The target, cold shock-like protein CspA, is a small bacterial protein that binds nucleic acids. Target sequence: MNGTVKWFNKKKGYGFIEPEDGGKDVFVHITAVEKSGLGILNEGQKITFSTETKDGKTSACDLKPI

The starting binder was an antibody Fv, a heavy and a light variable domain. Starting sequences: VH: QVQLQESGPGLVKPSETLSLTCTVSGGSIEDSRYIWGWIRQPPGKGLEWIGSILYIGVAFYNPSLKSRVTISVDTSKNQFSLKMNSMTAADTAVYYCARIDPDIARDVKNPDSEVFAYWGQGTLVTVSS VL: QSALTQPPSVSGAPGQRVAISCTGSSANISDDNGVHWYQQLPRTAPKLLIYGNNKRHSGVPDRFSGSQSGTSASLVITGLQPEDEADYFCQSEDDDDTSIVFGTGTKVTVL

In silico complex, binder last:
């Protein structure tokens, strides 16, 4: 999926990605960012990502810069 | 315009659990732009942050209170709640719910700053036998 | 975690200038860690006044201003008015544990 980082709190290590397709914003945690080989995310950054769902909660994973 | 209203008991016995609810009107709690917080103020004293929560249920707590505090969200009711265990007289305070607006900080040097832009009226909770 | 330090009270006559200091550790106040200010009128909830050290929130008169240098921040009220009699709190974040920290509060008295 393609999206844009809506905001990311660098100190607390979380934020949201706005999907390009107009779906609900997707939560992203710094651990998924680090597992993807990235350091941090910045507001407005274009990114590709997958989603994973645990206990009914969806979060971003497999992040790659565009 | 968004409004926040605290509700819950005004009197709690020592060692019991406080439960408070903040009802949000004039806007949706299910909004990734905002963070929802609880702050307290003992009578005649300063403000203490208790914790904050995202609408998806991810919460952050004051380290000094974390062991006895739980914050939760019910998006179907447009509400978020505070549960605080093992209440003592030192926990007597006015409890406020508030909305943190990260967008306000967007134009400042520290865009991650958390600013409490909207506050409820507050509710006094007294811990007494 | 730890409170930011403010003077307990300051006072001034109408039309005068008062300043309120807010001091913390380098983890609480730094060039990368902004300070926010709240006004609390008697028996009311706090109201956002200044954010990001020096930005006025909507509807705040320009006689309120803020600044930050080193581990200190300051709120200045010029042209002091009777309605400015209130408690004032600073707020920042702790860089180490990301907790939100408020100042000890300052009562402004208009003489």
């Amino acid at each position: 999926m393609n999206g844009t980082v809506k905001w990311f709190n660098k100190k607390k290590g979380y934020g949201f990605i706005e999907p390009e397709d107009g779906g609900k914003d997707v939560f992203v945690h710094i651990t998924a960012v680090e597992k993807s080989g990235l350091g941090i995310l910045n507001e407005g950054q274009k990114i590709t990502f997958s989603t994973e769902t645990k206990d009914g909660k969806t979060s971003a994973c497999d992040l790659k810069p565009i | 315009q968004v409004q926040l209203q605290e509700s819950g008991p005004g009197l709690v016995k020592p060692s019991e659990t406080l439960s408070l609810t903040c009802t949000v009107s004039g806007g949706s709690i299910e909004d990734s732009r905002y963070i929802w917080g609880w702050i307290r103020q003992p009578p005649g004293k300063g403000l203490e942050w208790i914790g904050s929560i995202l609408y998806i249920g991810v919460a952050f707590y004051n380290p000094s209170l974390k062991s006895r505090v739980t914050i939760s969200v019910d998006t179907s009711k447009n509400q978020f709640s505070l549960k605080m265990n093992s209440m003592t007289a030192a926990d007597t305070a006015v409890y406020y719910c508030a909305r943190i607006d990260p967008d306000i900080a967007r134009d400042v040097k520290n865009p991650d700053s958390e600013v409490f832009a909207y506050w409820g009226q507050g509710t006094l909770v007294t811990v007494s036998s | 975690q730890s409170a930011l330090t403010q003077p307990p009270s300051v006072s001034g006559a109408p039309g005068q200038r008062v300043a309120i200091s807010c001091t913390g550790s380098s983890a609480n106040i730094s060039d990368d860690n902004g300070v926010h200010w709240y006004q609390q009128l008697p028996r009311t909830a706090p109201k956002l006044l200044i954010y990001g050290n020096n930005k006025r929130h909507s509807g705040v008169p320009d006689r309120f201003s803020g600044s930050q240098s080193g581990t200190s921040a300051s709120l200045v009220i010029t042209g002091l008015q009777p309605e400015d009699e209130a408690d004032y709190f600073c707020q920042s974040e702790d860089d180490d544990d990301t907790s939100i920290v408020f100042g000890t509060g300052t009562k402004v008295t208009v003489l």

I'll mark heavy-chain residues H: and light-chain residues L:, and say "target" for CspA. Numbering runs straight along each chain, not by an antibody scheme. Keep one caution in mind: everything here is computed. A structure prediction model supplied both the poses and the verdicts, and nothing was measured at the bench.

Now the site. Its middle is greasy and aromatic: target W7, Y14, F16 and F27. Around that lie the lysines K6, K10, K11, K12, K24 and K57, with two acids, D25 and E43, among them. In the starting model, H:L54, H:I56 and H:V58 from CDR-H2 covered the aromatic patch. H:S32 in CDR-H1 hydrogen-bonded to target K6 and D25. Acids on both chains faced lysines, and H:R106 paired with target E43.

Variant 1: H:P102V + H:R106K

The binder bearing H:P102V + H:R106K was predicted to outperform the running best, here the starting design, by a large margin. Both positions are in CDR-H3. H:P102 had made no steady contact with the target; H:V102 packed against target W7. H:R106 had formed a salt bridge with target E43, and H:K106 kept it while also packing against that residue. A likely reason is the added nonpolar contact on W7, with the charge pairing preserved. The two substitutions came together, so neither can claim the gain. This pair was carried forward.

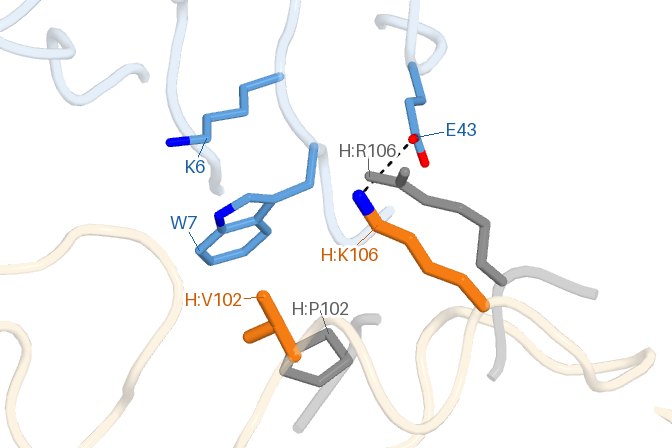
H:P102V and H:R106K near target K6, W7 and E43, with old side chains in gray, new ones in orange and target residues in blue. Dashes in these pictures mark polar contacts in a single prediction; the text follows the consensus of the predictions, so the two can differ.

Variant 2: L:T98S

In silico, L:T98S should not alter affinity for the target. L:T98, in CDR-L3, packed against target K12, and the serine did the same. Elsewhere, H:E114 lost a hydrogen bond to target N9, without a visible penalty. Threonine and serine are both small and carry a hydroxyl, which probably explains the close match. The running best stayed as it was.

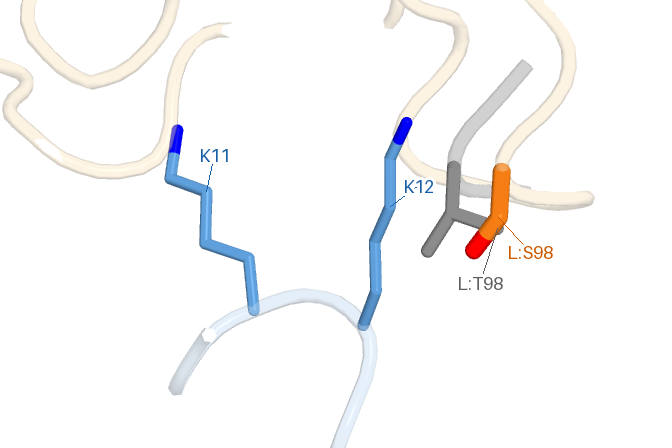
L:T98S beside target K11 and K12.

Variant 3: H:G57I

The substitution H:G57I seems to hurt binding badly, by prediction. H:G57 sits in CDR-H2, where its backbone hydrogen-bonded to target K57. The isoleucine packed against target F27 instead, and that backbone bond was gone. Its neighbors suffered too: H:Y55 lost its packing on target F16, and H:I56 lost its packing on both F16 and F27. There were new contacts, H:V58 on target Y14, H:F60 on K12 and L:T98 on K11, but they did not rescue the prediction. My inference is that a bulky side chain did not fit where glycine had none. The substitution was dropped.

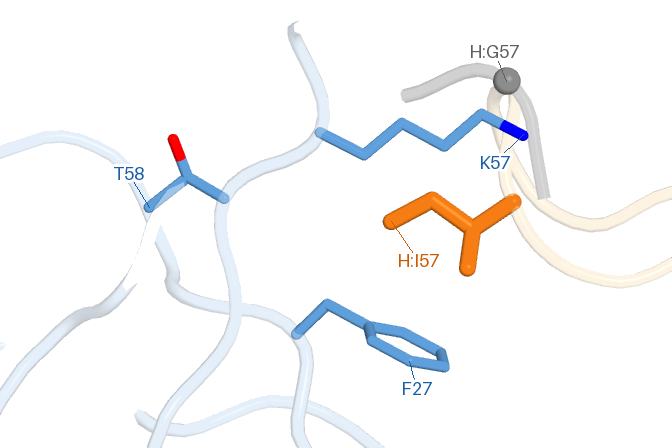
H:G57I beside target F27, K57 and T58.

Variant 4: H:L54E

With H:L54E installed, the model expected a far inferior binder. H:L54, also in CDR-H2, had packed against target Y14, F16 and F27. The glutamate still touched Y14 and F16 but lost F27. The backbone bond from H:G57 to target K57 disappeared, as did hydrogen bonds from H:E114 to target N9 and Y14. H:F60 gained packing on target K12. The probable problem is a charged side chain placed among aromatic rings, where leucine had offered a nonpolar surface. The running best kept its leucine.

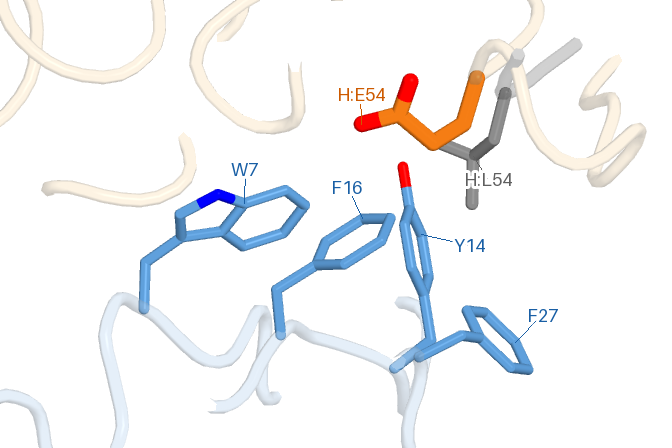
H:L54E among target W7, Y14, F16 and F27.

Variant 5: L:E93Q

Computed against the running best, L:E93Q came out flat for binding. This is CDR-L3 again. By this stage L:E93 made only slight contact with target K12, and the glutamine grazed K11 and K12 just as lightly. L:N33 lost its hydrogen bond to target K11, yet the prediction hardly moved. Replacing an acid with a neutral side chain beside lysines might have been expected to cost something; perhaps the contact was too slight for the charge to count. The glutamate stayed.

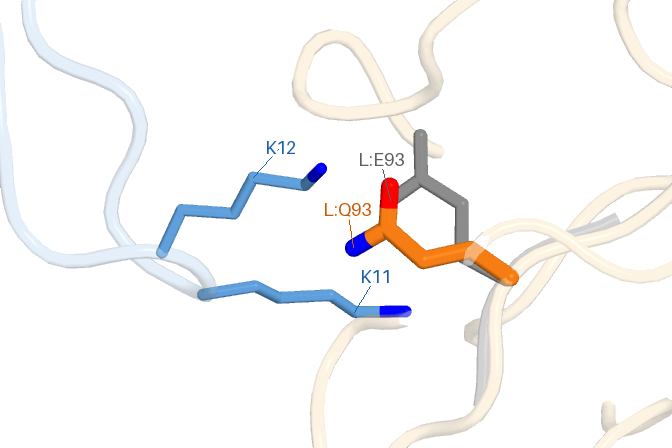
L:E93Q near target K11 and K12.

Variant 6: H:V108T + H:N110F

Engineered into the running best, the H:V108T + H:N110F pair was predicted to tighten binding to the target, a plain gain rather than a large one. Both positions are in CDR-H3, and neither residue made steady contact with the target before or after. The one recorded change was elsewhere: H:I35 now packed against target Y14. The contacts don't really explain this result, and nothing separates the two substitutions. Both were carried forward together.

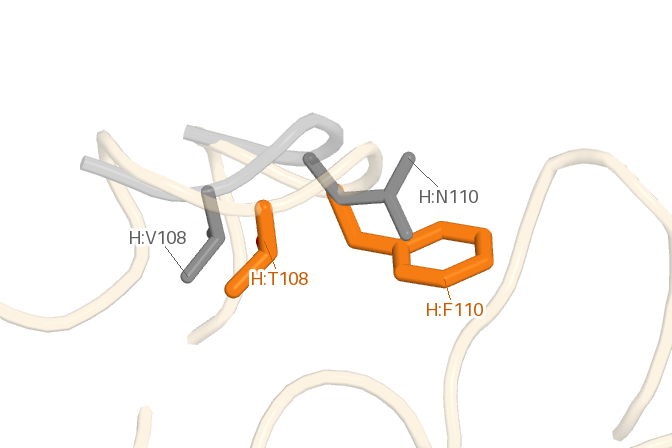
H:V108T and H:N110F, with no target residue close enough to be drawn.

Variant 7: H:L54Q

The binder bearing H:L54Q was predicted to underperform the running best, by a plain margin. So we return to the CDR-H2 leucine, this time with a polar replacement that carries no charge. The glutamine packed against target Y14 and F16 but, like the glutamate before it, lost F27. H:I35 lost its packing on Y14, H:E114 its hydrogen bond to Y14, and L:E93 a salt bridge with target K12. H:F60 again picked up K12. Polarity alone seems to suit this greasy patch poorly, even without a charge. Leucine stayed.

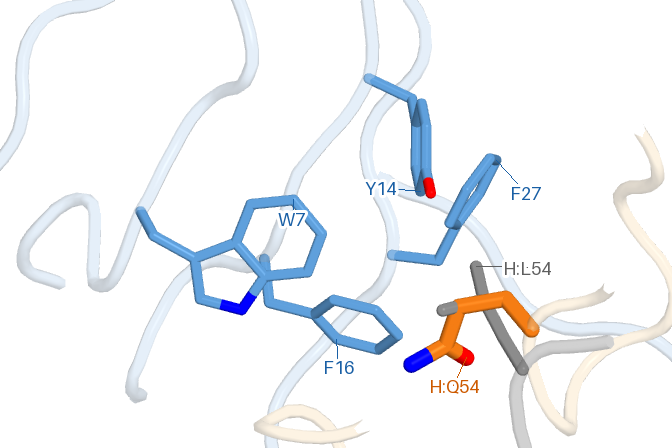
H:L54Q among target W7, Y14, F16 and F27.

Variant 8: H:F60D

In silico, H:F60D should raise affinity for the target, again by a plain margin. H:F60, in CDR-H2, had packed against target Y14. The aspartate kept that contact, added a hydrogen bond to Y14 and formed a salt bridge with target K12. There were shifts nearby as well. H:L54 gained packing on target W7, and H:R33 now packed on K6 despite their like charges. H:I35 lost Y14, while H:E114 lost its packing on K12 and its hydrogen bond to Y14. The simplest inference is that an acid suits a spot within reach of a lysine. The aspartate joined the running best.

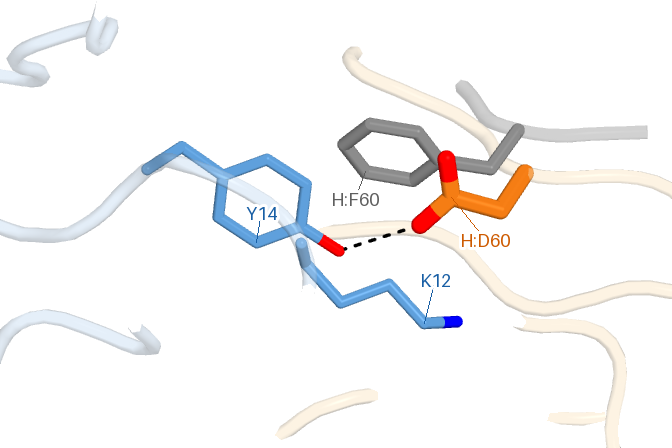
H:F60D beside target K12 and Y14.

Variant 9: L:D95N

The substitution L:D95N seems not to matter for predicted binding. L:D95, in CDR-L3, had only a marginal contact with target K11 in the running best, and the asparagine's was no stronger. As with L:E93Q, an acid near a lysine became neutral with little effect, probably because the contact was so slight. The aspartate was kept.

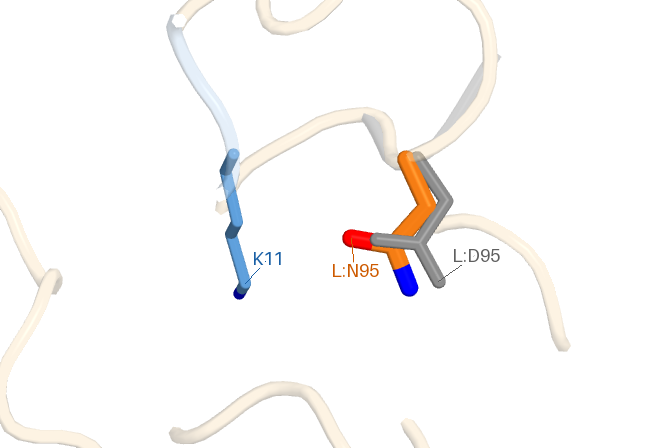
L:D95N near target K11.

Variant 10: H:V58L + H:V102F

With H:V58L + H:V102F installed, the prediction was for a far inferior binder. On contacts alone, that is puzzling. H:V58 had packed against target F27; H:L58 kept F27 and added Y14. H:V102 had packed against target W7, and H:F102 still did. H:R33 lost its packing on target K6, while H:D103 moved out of its unfavorable closeness to target E43. Both new side chains are larger, so crowding is possible, but the contacts don't demonstrate it. Nor can we say which substitution did the harm. Both valines stayed.

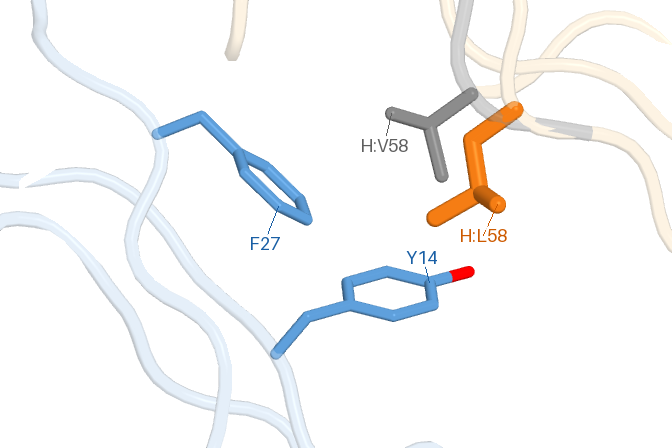
H:V58L beside target Y14 and F27.

Variant 11: H:S32L + H:D60Y

Computed against the running best, H:S32L + H:D60Y was strongly negative for binding. H:S32, in CDR-H1, had been busy: hydrogen bonds to target K6 and D25, a backbone hydrogen bond to W7, and packing on F16 and D25. H:D60 held its salt bridge with target K12 and its contacts with Y14. For the double variant, the model gave no placement trustworthy enough to read new contacts from. The substitutions do remove a small polar side chain and an acid that were both well used, which may be the reason. Their separate shares are unknown, and neither was kept.

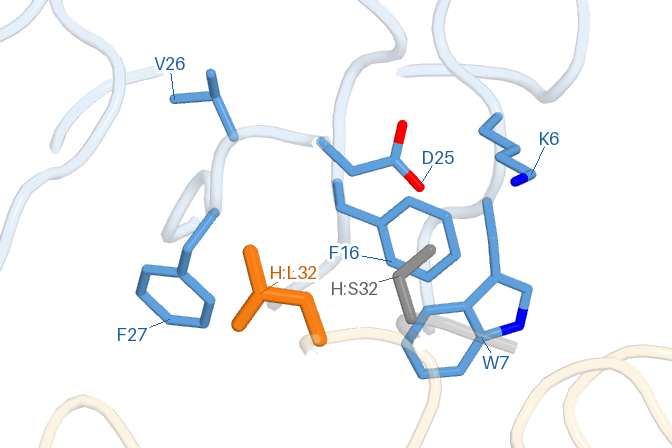
H:S32L near target K6, W7, F16, D25, V26 and F27.

Variant 12: H:R33P + H:L54Y

Engineered into the running best, the H:R33P + H:L54Y pair was predicted to loosen binding to the target severely. H:R33, in CDR-H1, had packed on target K6; the proline made no steady contact. H:L54 had covered target W7, Y14, F16 and F27; the tyrosine kept only F16 and F27. The whole pose shifted, and H:S32 lost its bonds to target K6 and W7 and its packing on F16. The loss of so many contacts at once fits the poor prediction, but this pair alone cannot say which substitution began it. The running best was unchanged.

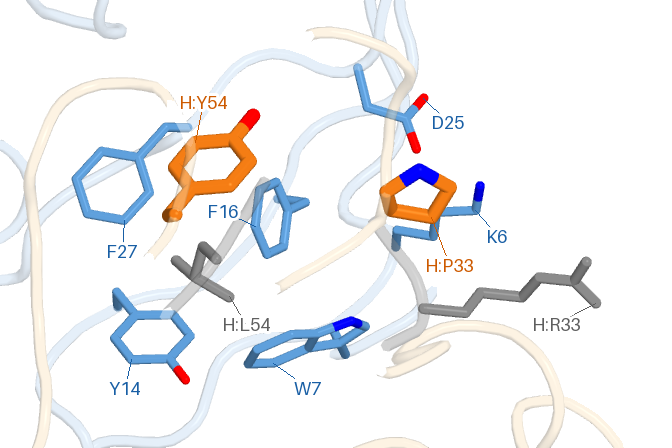
H:R33P and H:L54Y near target K6, W7, Y14, F16, D25 and F27.

Variant 13: H:S32G + H:D60Y

The binder bearing H:S32G + H:D60Y was predicted to underperform the running best by a wide margin. Here the contacts could be read. H:G32 kept the backbone hydrogen bond to target W7, but the bonds to K6 and D25 and the packing on F16 and D25 were gone. H:Y60 still packed against target Y14, without the hydrogen bond there or the salt bridge with K12. H:E114 regained target N9 and its packing on K12, while H:D31 came close to D25, acid against acid. The lost polar and charged contacts are the likely cause, though the two positions remain entangled. Serine and aspartate stayed.

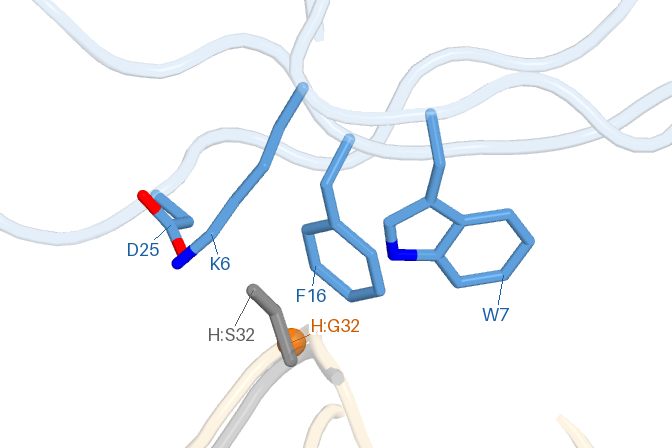
H:S32G near target K6, W7, F16 and D25.

Variant 14: H:R33A

In silico, H:R33A should not alter affinity for the target. The arginine had packed on target K6, positive beside positive. The alanine only brushed K6. Losing some packing while relieving a like-charge clash may roughly cancel out. The arginine was retained.

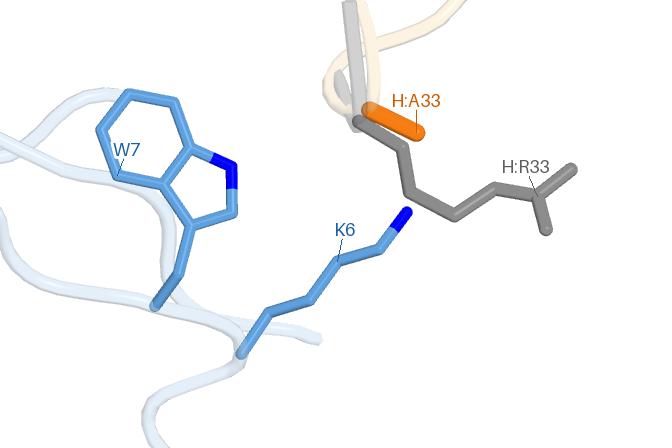
H:R33A near target K6 and W7.

Variant 15: H:R33E

The substitution H:R33E seems not to matter for binding either, by prediction. The glutamate packed on target K6, as the arginine had, but no salt bridge appeared despite the opposite charges. With arginine, alanine and glutamate all about level, this side chain probably contributes little overall. The running best stood.

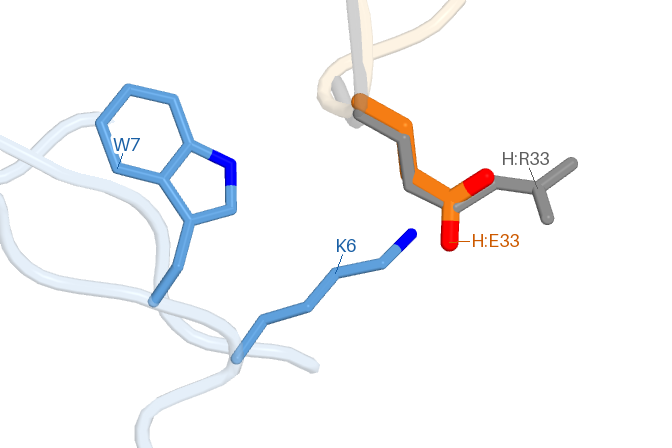
H:R33E near target K6 and W7.

What the predictions favor

The overall best was the design carrying H:P102V + H:R106K, H:V108T + H:N110F and H:F60D, predicted to be far better than the start. Its sequences: VH: QVQLQESGPGLVKPSETLSLTCTVSGGSIEDSRYIWGWIRQPPGKGLEWIGSILYIGVADYNPSLKSRVTISVDTSKNQFSLKMNSMTAADTAVYYCARIDVDIAKDTKFPDSEVFAYWGQGTLVTVSS VL: QSALTQPPSVSGAPGQRVAISCTGSSANISDDNGVHWYQQLPRTAPKLLIYGNNKRHSGVPDRFSGSQSGTSASLVITGLQPEDEADYFCQSEDDDDTSIVFGTGTKVTVL

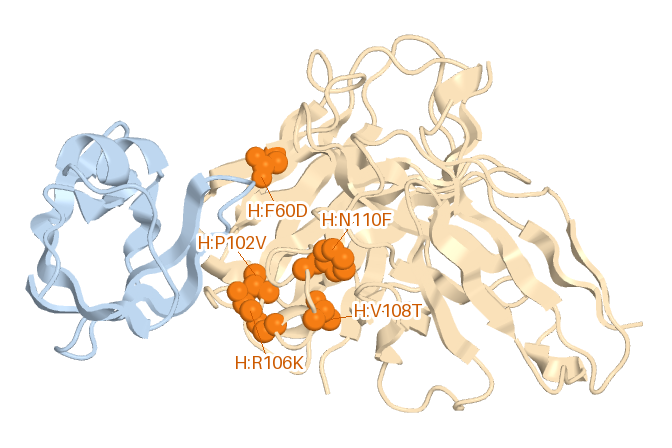
The whole complex, target in pale blue and binder in pale orange, with side chains that differ from the start shown as orange spheres.

So what does this target want from a binder? First, a nonpolar side chain at H:54 over the aromatic patch. Glutamate and glutamine there were both predicted to be worse; tyrosine was tried only alongside H:R33P, so it remains unsettled. Keep H:57 as glycine, since isoleucine fared badly.

Second, acids where they truly meet lysines. Aspartate at H:60, facing target K12, was favored over phenylalanine. Tyrosine there appeared only in poor pairs that also changed H:S32. Serine at H:32 is worth keeping for its many contacts, with that same doubt attached. On the light chain, L:E93 and L:D95 could be neutralized, and L:T98 trimmed to serine, at little predicted cost.

Third, in CDR-H3, valine at H:102 against target W7 and a basic residue at H:106 facing E43 make a sensible pairing, though their shares were never separated. Be wary of enlarging H:58 and H:102 together. Threonine at H:108 with phenylalanine at H:110 helped as a pair, for reasons the contacts leave open. H:33 tolerated alanine or glutamate; proline was tested only within a failing pair, so treat it with caution.